# Shaping a minibinder against TabA

The target is TabA, a biofilm protein from the Klebsiella/Raoultella group.

Target sequence: MLIASLDNVSEDIKPLTEILNHPDLALSALINTPPGKYSVQGQEWFYIVSEGETKPGTGHYPEFHQRYGDIQLVISGTETIYFRTTPPDAEEYRTPPAATDLYFLEHSPTNGSVVLNQGEFIVFYPGEIHKPMCHTAGRANSVKKLVVKFPYPRQE

The site consists mostly of loops, which present aromatic, aliphatic and charged side chains, together with a few residues from strands. The binder is an 87-residue miniprotein.

Starting binder sequence: QKLNKVDLEPFVFQSDGDLYFPFRYNGEPFVIPADEIDFLDGKPIDFYEDENGNIVMVYSDGSTKTFTKEEFEEKLEEVVEEILKKQ

Predicted complex (target, then binder):
């Protein structure tokens, strides 16, 4: 996983830099983009703009993906994302999917967190467990966010 | 003629712009996206349990639909069983 800001994107994430430089993903464009799922001509990645209220950390399950990585970026508001630094175990990888490429884990404790403000993002690769849309400092937040789904062939 | 196999969890959450309902089916934990629940009509954006224990579904146009918890769980059971046949 990688944590960064649009104001300071490291060249270490060069494969993702081309995605983040797409004009549809400029922050000024995202502010005016309605919630929805968007495909991009000639690209294997796609993106989702959503709006919602954060929930208490006890109010939902951690998740992971097996085919796509996520770039999760806050367009407006404040979001806390909890995460786990260890990969899913063999039992967790056998969890039935809740939807295409989405696996929820009822009994998966997290051991880290990040607070994201406008223009800040985190990258989760396949198998990286995360619990997004959590309250910051115990307070509900109205959040507009971007999720980029990019194919990631590294699967073990 | 079964009693409800579905026990709805007291919360709902959003992942990747979609709303998800956690529940137990025959004691096992499951999560279903709102888009796979055809009896909801339209695209719900939230739900809450009112003071009478009813499920109030909230839609993007500001409208609501109300179900008794039992009614919602019965309808959800039918949807889940249909989905499980396809797997």

All structures here are computer models, and every effect on binding is predicted from them rather than measured. Each variant is built on the best design so far, called the incumbent, and compared with it. TabA residues are always labelled as the target's; all others belong to the binder.

## The second strand and nearby loops

The variant Phe13Tyr adds a hydroxyl to a second-strand ring that rests against target His60, Tyr61 and Phe104. It is predicted to impair binding and is set aside. The complex cannot be modelled reliably, so a poor fit for the hydroxyl is only a guess.

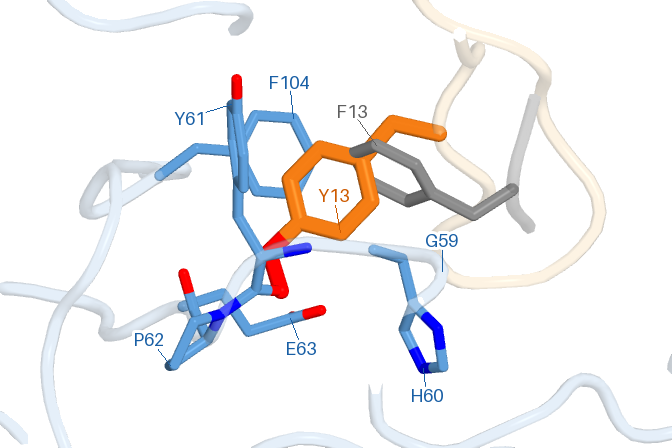
Phe13Tyr beside target His60, Tyr61 and Phe104, with the old side chain gray, the new one orange and target residues blue. Throughout, dashed lines are the polar contacts of just the one model drawn; the discussion ignores those that don't recur across predictions.

Glu9Arg + Ser15Leu + Asp16Arg changes three polar positions. Loop residue Glu9 lies near the like-charged target Glu106, while Ser15, on the second strand, hydrogen-bonds to target Glu63. In the following loop, Asp16 forms a salt bridge with target Lys149 but also sits near target Glu63 and Asp70. The result is a predicted loss, and the starting design stays. No dependable pose emerges; losing the hydrogen bond and salt bridge may outweigh any relief of repulsion.

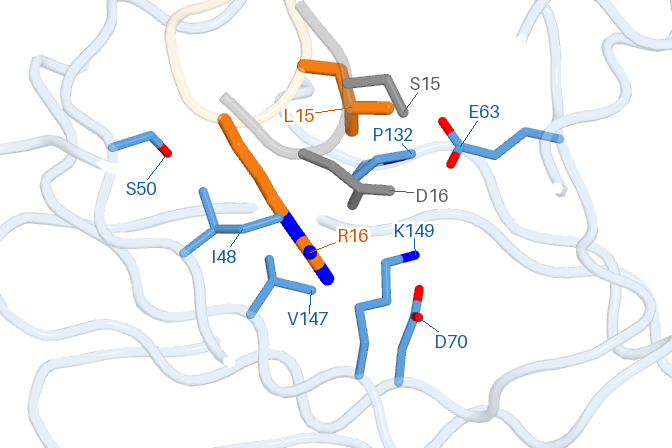
Ser15Leu and Asp16Arg, overlaid on the earlier pose, near target Glu63, Asp70 and Lys149.

Leu3Glu + Phe13Gln replaces a loop residue with no steady target contact and the ring lying against the target's aromatic cluster. This pair is predicted to improve binding and becomes the incumbent. Gln13 still touches target Tyr61 and Phe104 and adds a hydrogen bond to the backbone of target Tyr61. Since Glu3 finds no lasting partner, the new amide is the likelier cause, although its effect is not isolated.

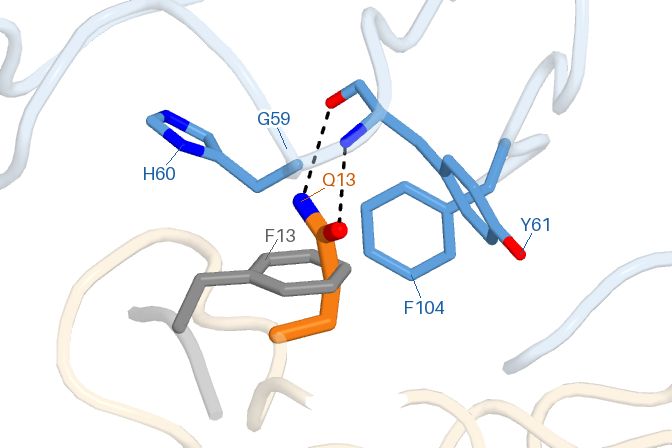
Phe13Gln with target Gly59, His60, Tyr61 and Phe104.

## The sheet face and its margins

On the third strand, Tyr20Leu removes a ring that covers target Ala98, Ala99, Leu102 and Phe104. A large predicted loss follows, so Tyr20 stays. The binder's placement becomes uncertain, but leucine probably cannot span this hydrophobic patch as a broad, flat ring does.

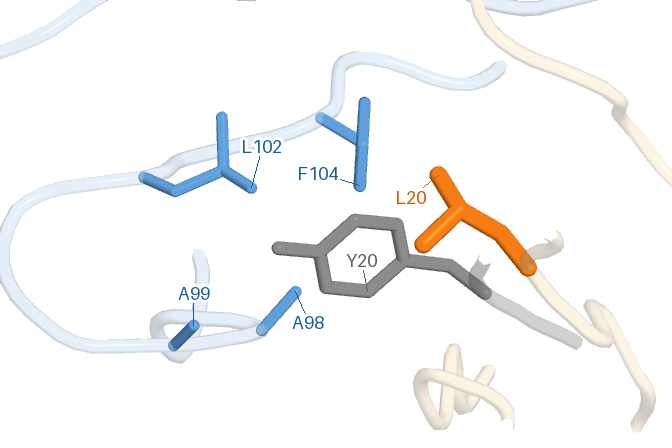
Tyr20Leu, overlaid on the earlier pose, with target Ala98, Ala99, Leu102 and Phe104.

In Val12Pro + Pro29Leu, the loop valine has no steady partner, and the fourth-strand proline touches target Glu106. The variant is predicted to stabilize the complex, and both replacements are kept. Pro12 makes a backbone hydrogen bond to target His60, while Leu29 reaches target Tyr61 as well as Glu106. A stiffer loop, broader packing or both could account for the gain.

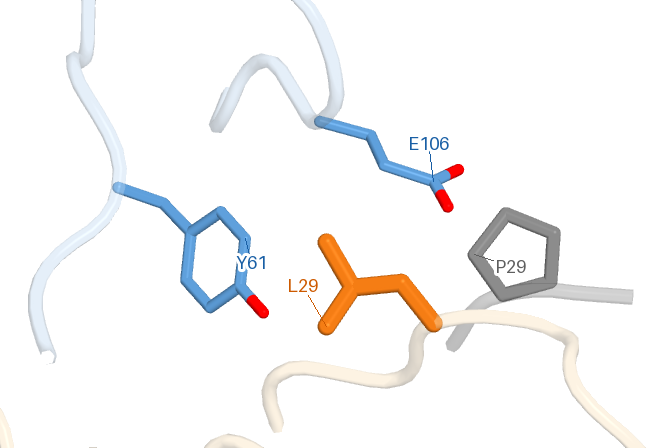
Pro29Leu beside target Tyr61 and Glu106.

Gln13Met + Asp18Glu alters the amide bonded to the backbone of target Tyr61 and a third-strand aspartate paired with target Lys37. Together they are predicted to diminish binding, and neither is retained. Met13 keeps the aromatic neighbours but lacks the hydrogen bond, and Glu18 loses the salt bridge despite keeping the charge. Either loss could be responsible.

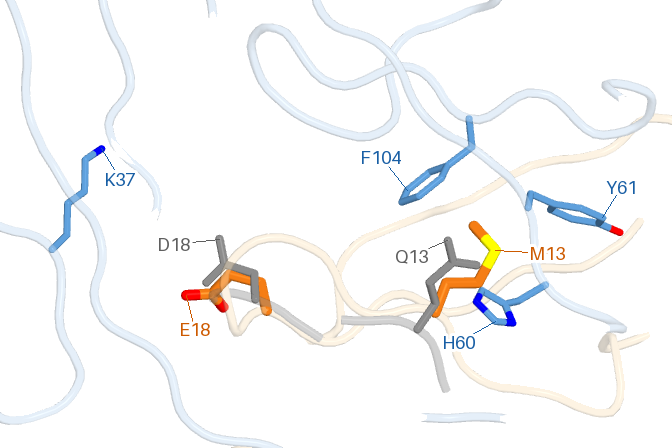
Gln13Met and Asp18Glu with target Lys37, His60, Tyr61 and Phe104.

Tyr20Phe takes the hydroxyl from the ring against target Ala99, Leu102 and Phe104. This replacement is predicted to boost binding and is carried forward. The ring keeps the same partners, suggesting that the patch prefers a wholly nonpolar aromatic group. Elsewhere, Gln14 gains contact with target Met133 and a hydrogen bond to the backbone of target Glu53.

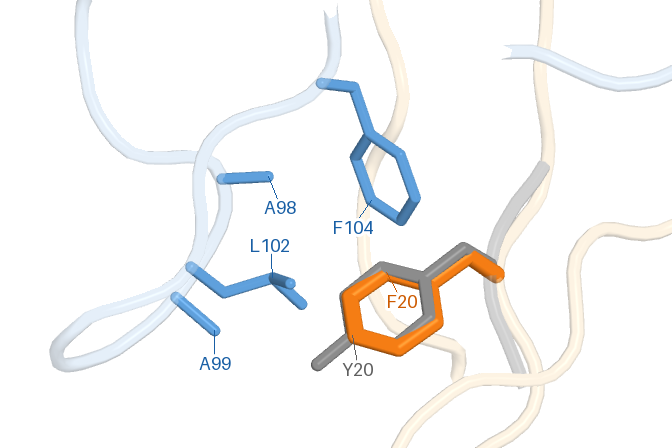
Tyr20Phe against target Ala98, Ala99, Leu102 and Phe104.

Gln14Tyr + Gly17Asn + Phe20Leu replaces that second-strand glutamine, a loop glycine that grazes target Ile48 and Ser50, and the ring on the hydrophobic patch. The combination is predicted to be strongly deleterious and is dropped. It yields no trustworthy pose. Leucine at position 20 is a plausible cause given its earlier effect alone, though the other replacements may contribute.

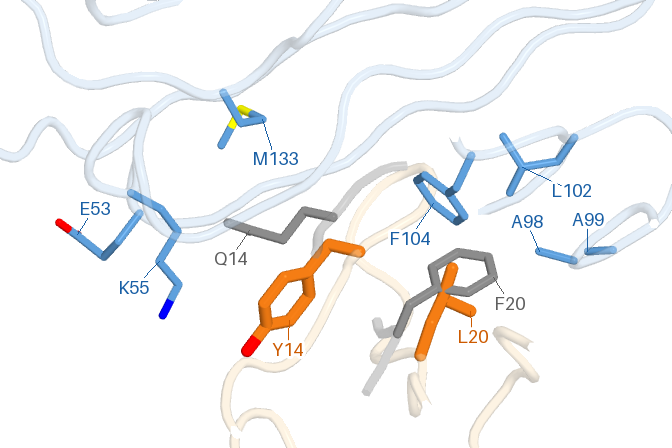
Gln14Tyr and Phe20Leu, overlaid on the earlier pose, with target Glu53, Leu102, Phe104 and Met133.

## Loops flanking the second strand

Phe11Val shrinks a loop residue that touches target Lys55 and Pro56. It is predicted to be roughly neutral, leaving the incumbent in place. Val11 settles against target Lys55, Gly59 and His60, so this position apparently does not require a ring.

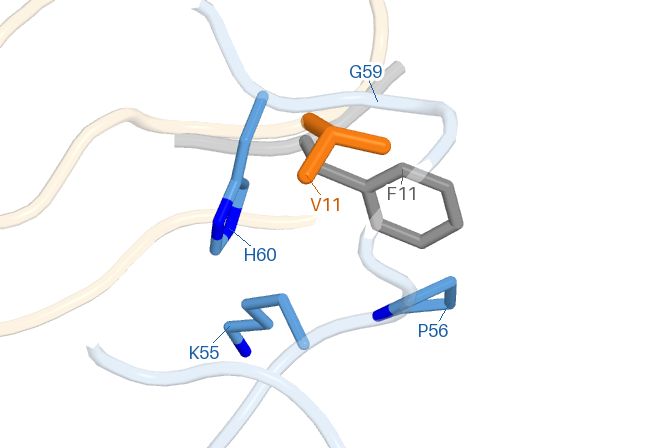
Phe11Val among target Lys55, Pro56, Gly59 and His60.

Next door, Pro12Asn replaces a residue that touches target Lys55 and bonds through its backbone to target His60. The change is predicted to destabilize the complex, so proline remains. Asn12 hydrogen-bonds to target Lys55 instead, and Gln13 loses contact with target His60. The new bonding may not repay the loss of proline's backbone restraint.

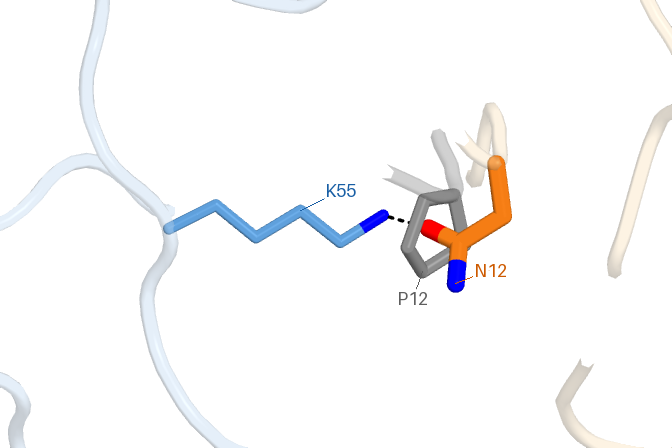
Pro12Asn beside target Lys55.

Gln13Arg + Asp16Asn changes the residues bonded to the backbone of target Tyr61 and the charged group of target Lys149. Predicted binding falls sharply, and the incumbent stands. There is no reliable model to inspect, but arginine may fit poorly in the glutamine's place, and neutral asparagine cannot form a salt bridge.

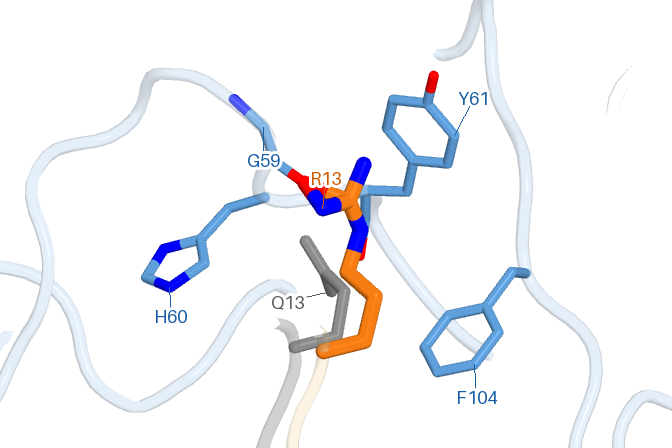
Gln13Arg with target Gly59, His60, Tyr61 and Phe104.

Phe11Val + Phe21Leu + Glu77Asn revisits the ring beside target Lys55 and Pro56, along with third-strand and helix positions that lack steady target contacts. A predicted gain makes this the incumbent. Val11 touches target Gly59, while Leu21 and Asn77 still have no regular partners. Gln13 adds a hydrogen bond to the backbone of target Gly59, Asp16 meets target Val147, and Val31 meets target Tyr61, although Gln14 loses its bond to target Glu53. Because Phe11Val alone appears neutral, the other replacements may help indirectly by adjusting how the binder sits.

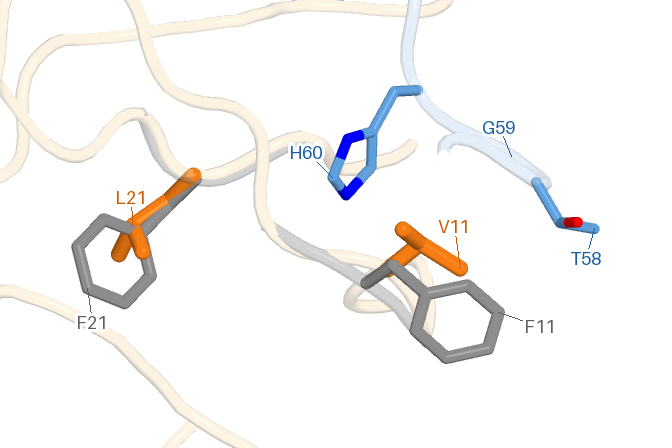
Phe11Val and Phe21Leu, with the old binder overlaid on the new pose and target Thr58, Gly59 and His60 drawn.

## Around the target's aromatic cluster

Pro22Leu + Pro33Tyr replaces a third-strand proline against target Tyr61 and a fourth-strand proline that brushes target Ala98 and Ala99. The pair is predicted to impair binding severely and is discarded. Leu22 still touches target Tyr61, and Tyr33 only skims target Ala98. However, Gln13 loses its bond to target Gly59 and Val31 leaves target Tyr61, hinting that one or both prolines maintain the sheet's shape.

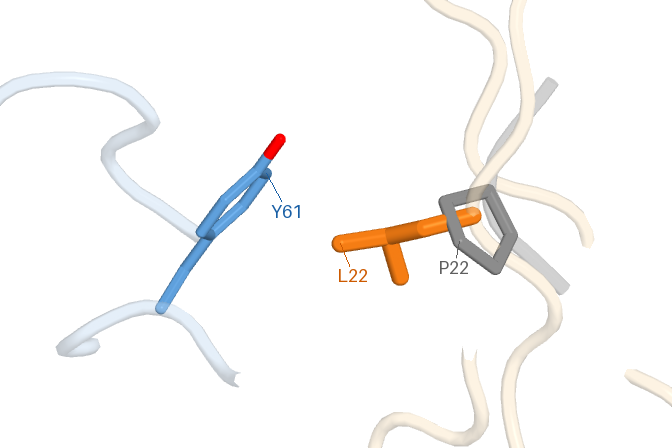
Pro22Leu beside target Tyr61.

Gln13Phe + Phe20Tyr restores two starting residues, replacing the amide bonded to target Gly59 and Tyr61 and the ring on the hydrophobic patch. The predicted loss is large, and neither is adopted. Phe13 contacts the aromatic cluster without those hydrogen bonds, while Tyr20 no longer reaches target Ala98 or Ala99. Both changes plausibly contribute, in line with the earlier variants.

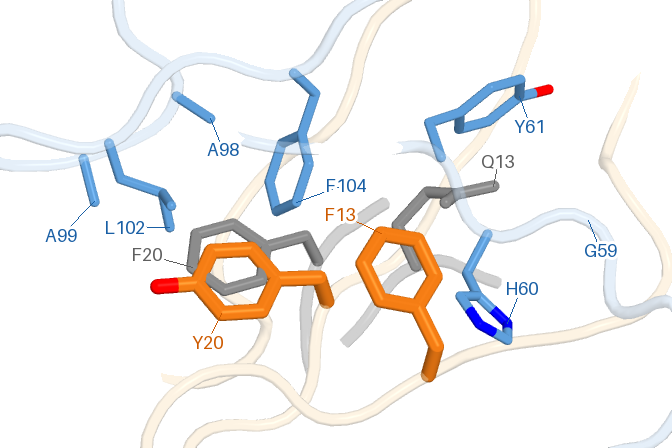
Gln13Phe and Phe20Tyr with target Gly59, Tyr61, Ala98, Ala99 and Phe104.

## Polar contacts along the second strand

Gln13Val + Asp16Leu + Asp18Glu changes the same amide, the aspartate paired with target Lys149, and an aspartate now only just in reach of target Lys37. This variant is predicted to diminish binding greatly and is not kept. Val13 touches target Tyr61 and Phe104, and Leu16 retains target Ile48 and Val147, but Glu18 has no steady partner. The bonds from position 13, the salt bridge and the bond from Ser15 to target Glu63 all disappear. Nonpolar contact seems a poor substitute for them.

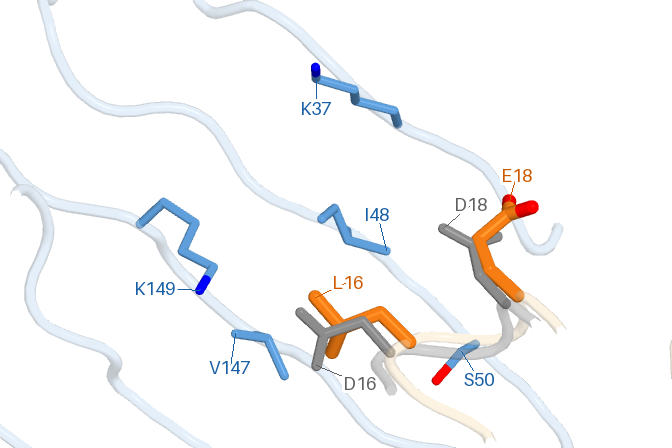
Asp16Leu and Asp18Glu near target Lys37, Ile48, Val147 and Lys149.

Val11Phe + Gln13Thr enlarges the residue against target Gly59 and shortens the one bonded to the target backbone. It is predicted to destabilize the complex markedly, so the incumbent holds. Phe11 touches target Pro56 and Gly59, while Thr13 touches target His60 and Phe104 without hydrogen bonding. Given the earlier tolerance at position 11, threonine's short reach is the likelier problem.

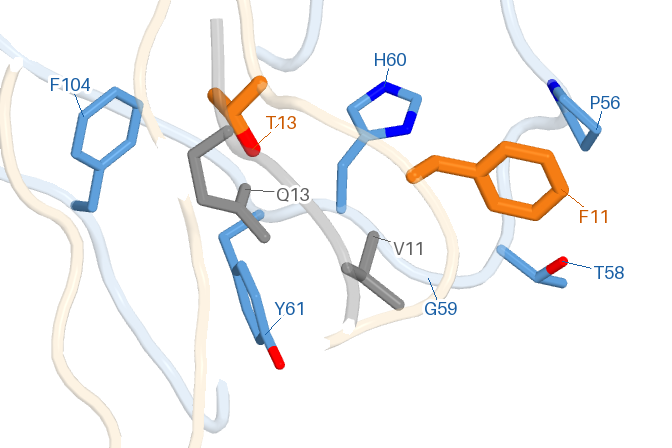
Val11Phe and Gln13Thr with target Pro56, Gly59, His60, Tyr61 and Phe104.

Ser15Asn + Asp16Leu replaces the hydrogen-bond partner of target Glu63 and the salt-bridge partner of target Lys149. The outcome is a large predicted loss, and the variant is rejected. No convincing pose is found. Leucine cannot pair with lysine, and asparagine may not reproduce serine's geometry, but the two effects cannot be separated.

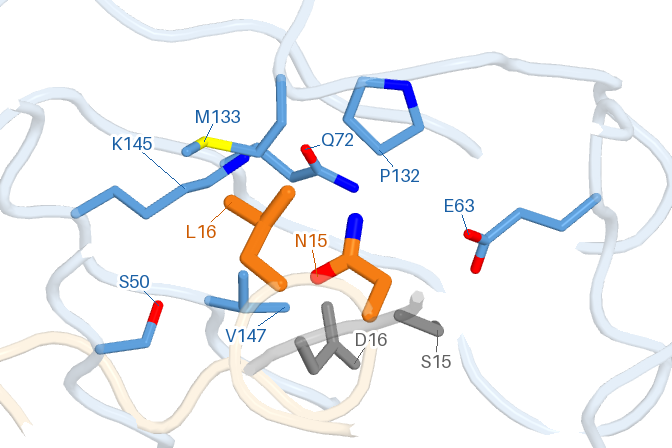
Ser15Asn and Asp16Leu, overlaid on the earlier pose, near target Ser50, Glu63 and Val147.

## The interface as a whole

The best design carries Leu3Glu + Phe11Val + Val12Pro + Phe13Gln + Tyr20Phe + Phe21Leu + Pro29Leu + Glu77Asn. It is predicted to bind far better than the starting design, and its interface is modelled with confidence.

Final binder sequence: QKENKVDLEPVPQQSDGDLFLPFRYNGELFVIPADEIDFLDGKPIDFYEDENGNIVMVYSDGSTKTFTKEEFEEKLNEVVEEILKKQ

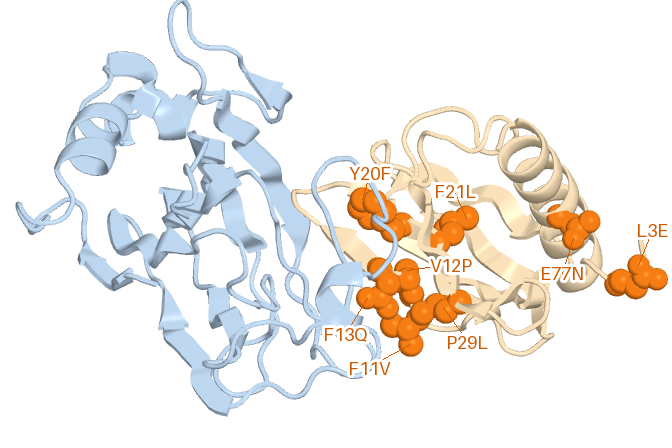
The whole final complex, with the target pale blue, the binder pale orange and side chains that differ from the start as orange spheres.

The predictions favor a nonpolar aromatic ring at position 20, covering target Ala98, Ala99, Leu102 and Phe104, and glutamine at position 13, reaching the backbone of target Gly59 and Tyr61. Nonpolar Pro22, Leu29 and Val31 gather around target Tyr61. Proline is preferred to asparagine at position 12, whereas position 11 accepts valine or phenylalanine.

The favored designs also keep the small hydroxyl side chain of Ser15 for target Glu63 and the negative charge of Asp16 for target Lys149, although that evidence comes from combined replacements. Arg24 and Asp46 form modelled salt bridges with target Glu106 and Lys55, respectively, but their importance is untested.

The predictions argue against leucine at position 20, replacing Pro22 and Pro33 together, and trading well-placed hydrogen bonds or salt bridges for hydrophobic bulk.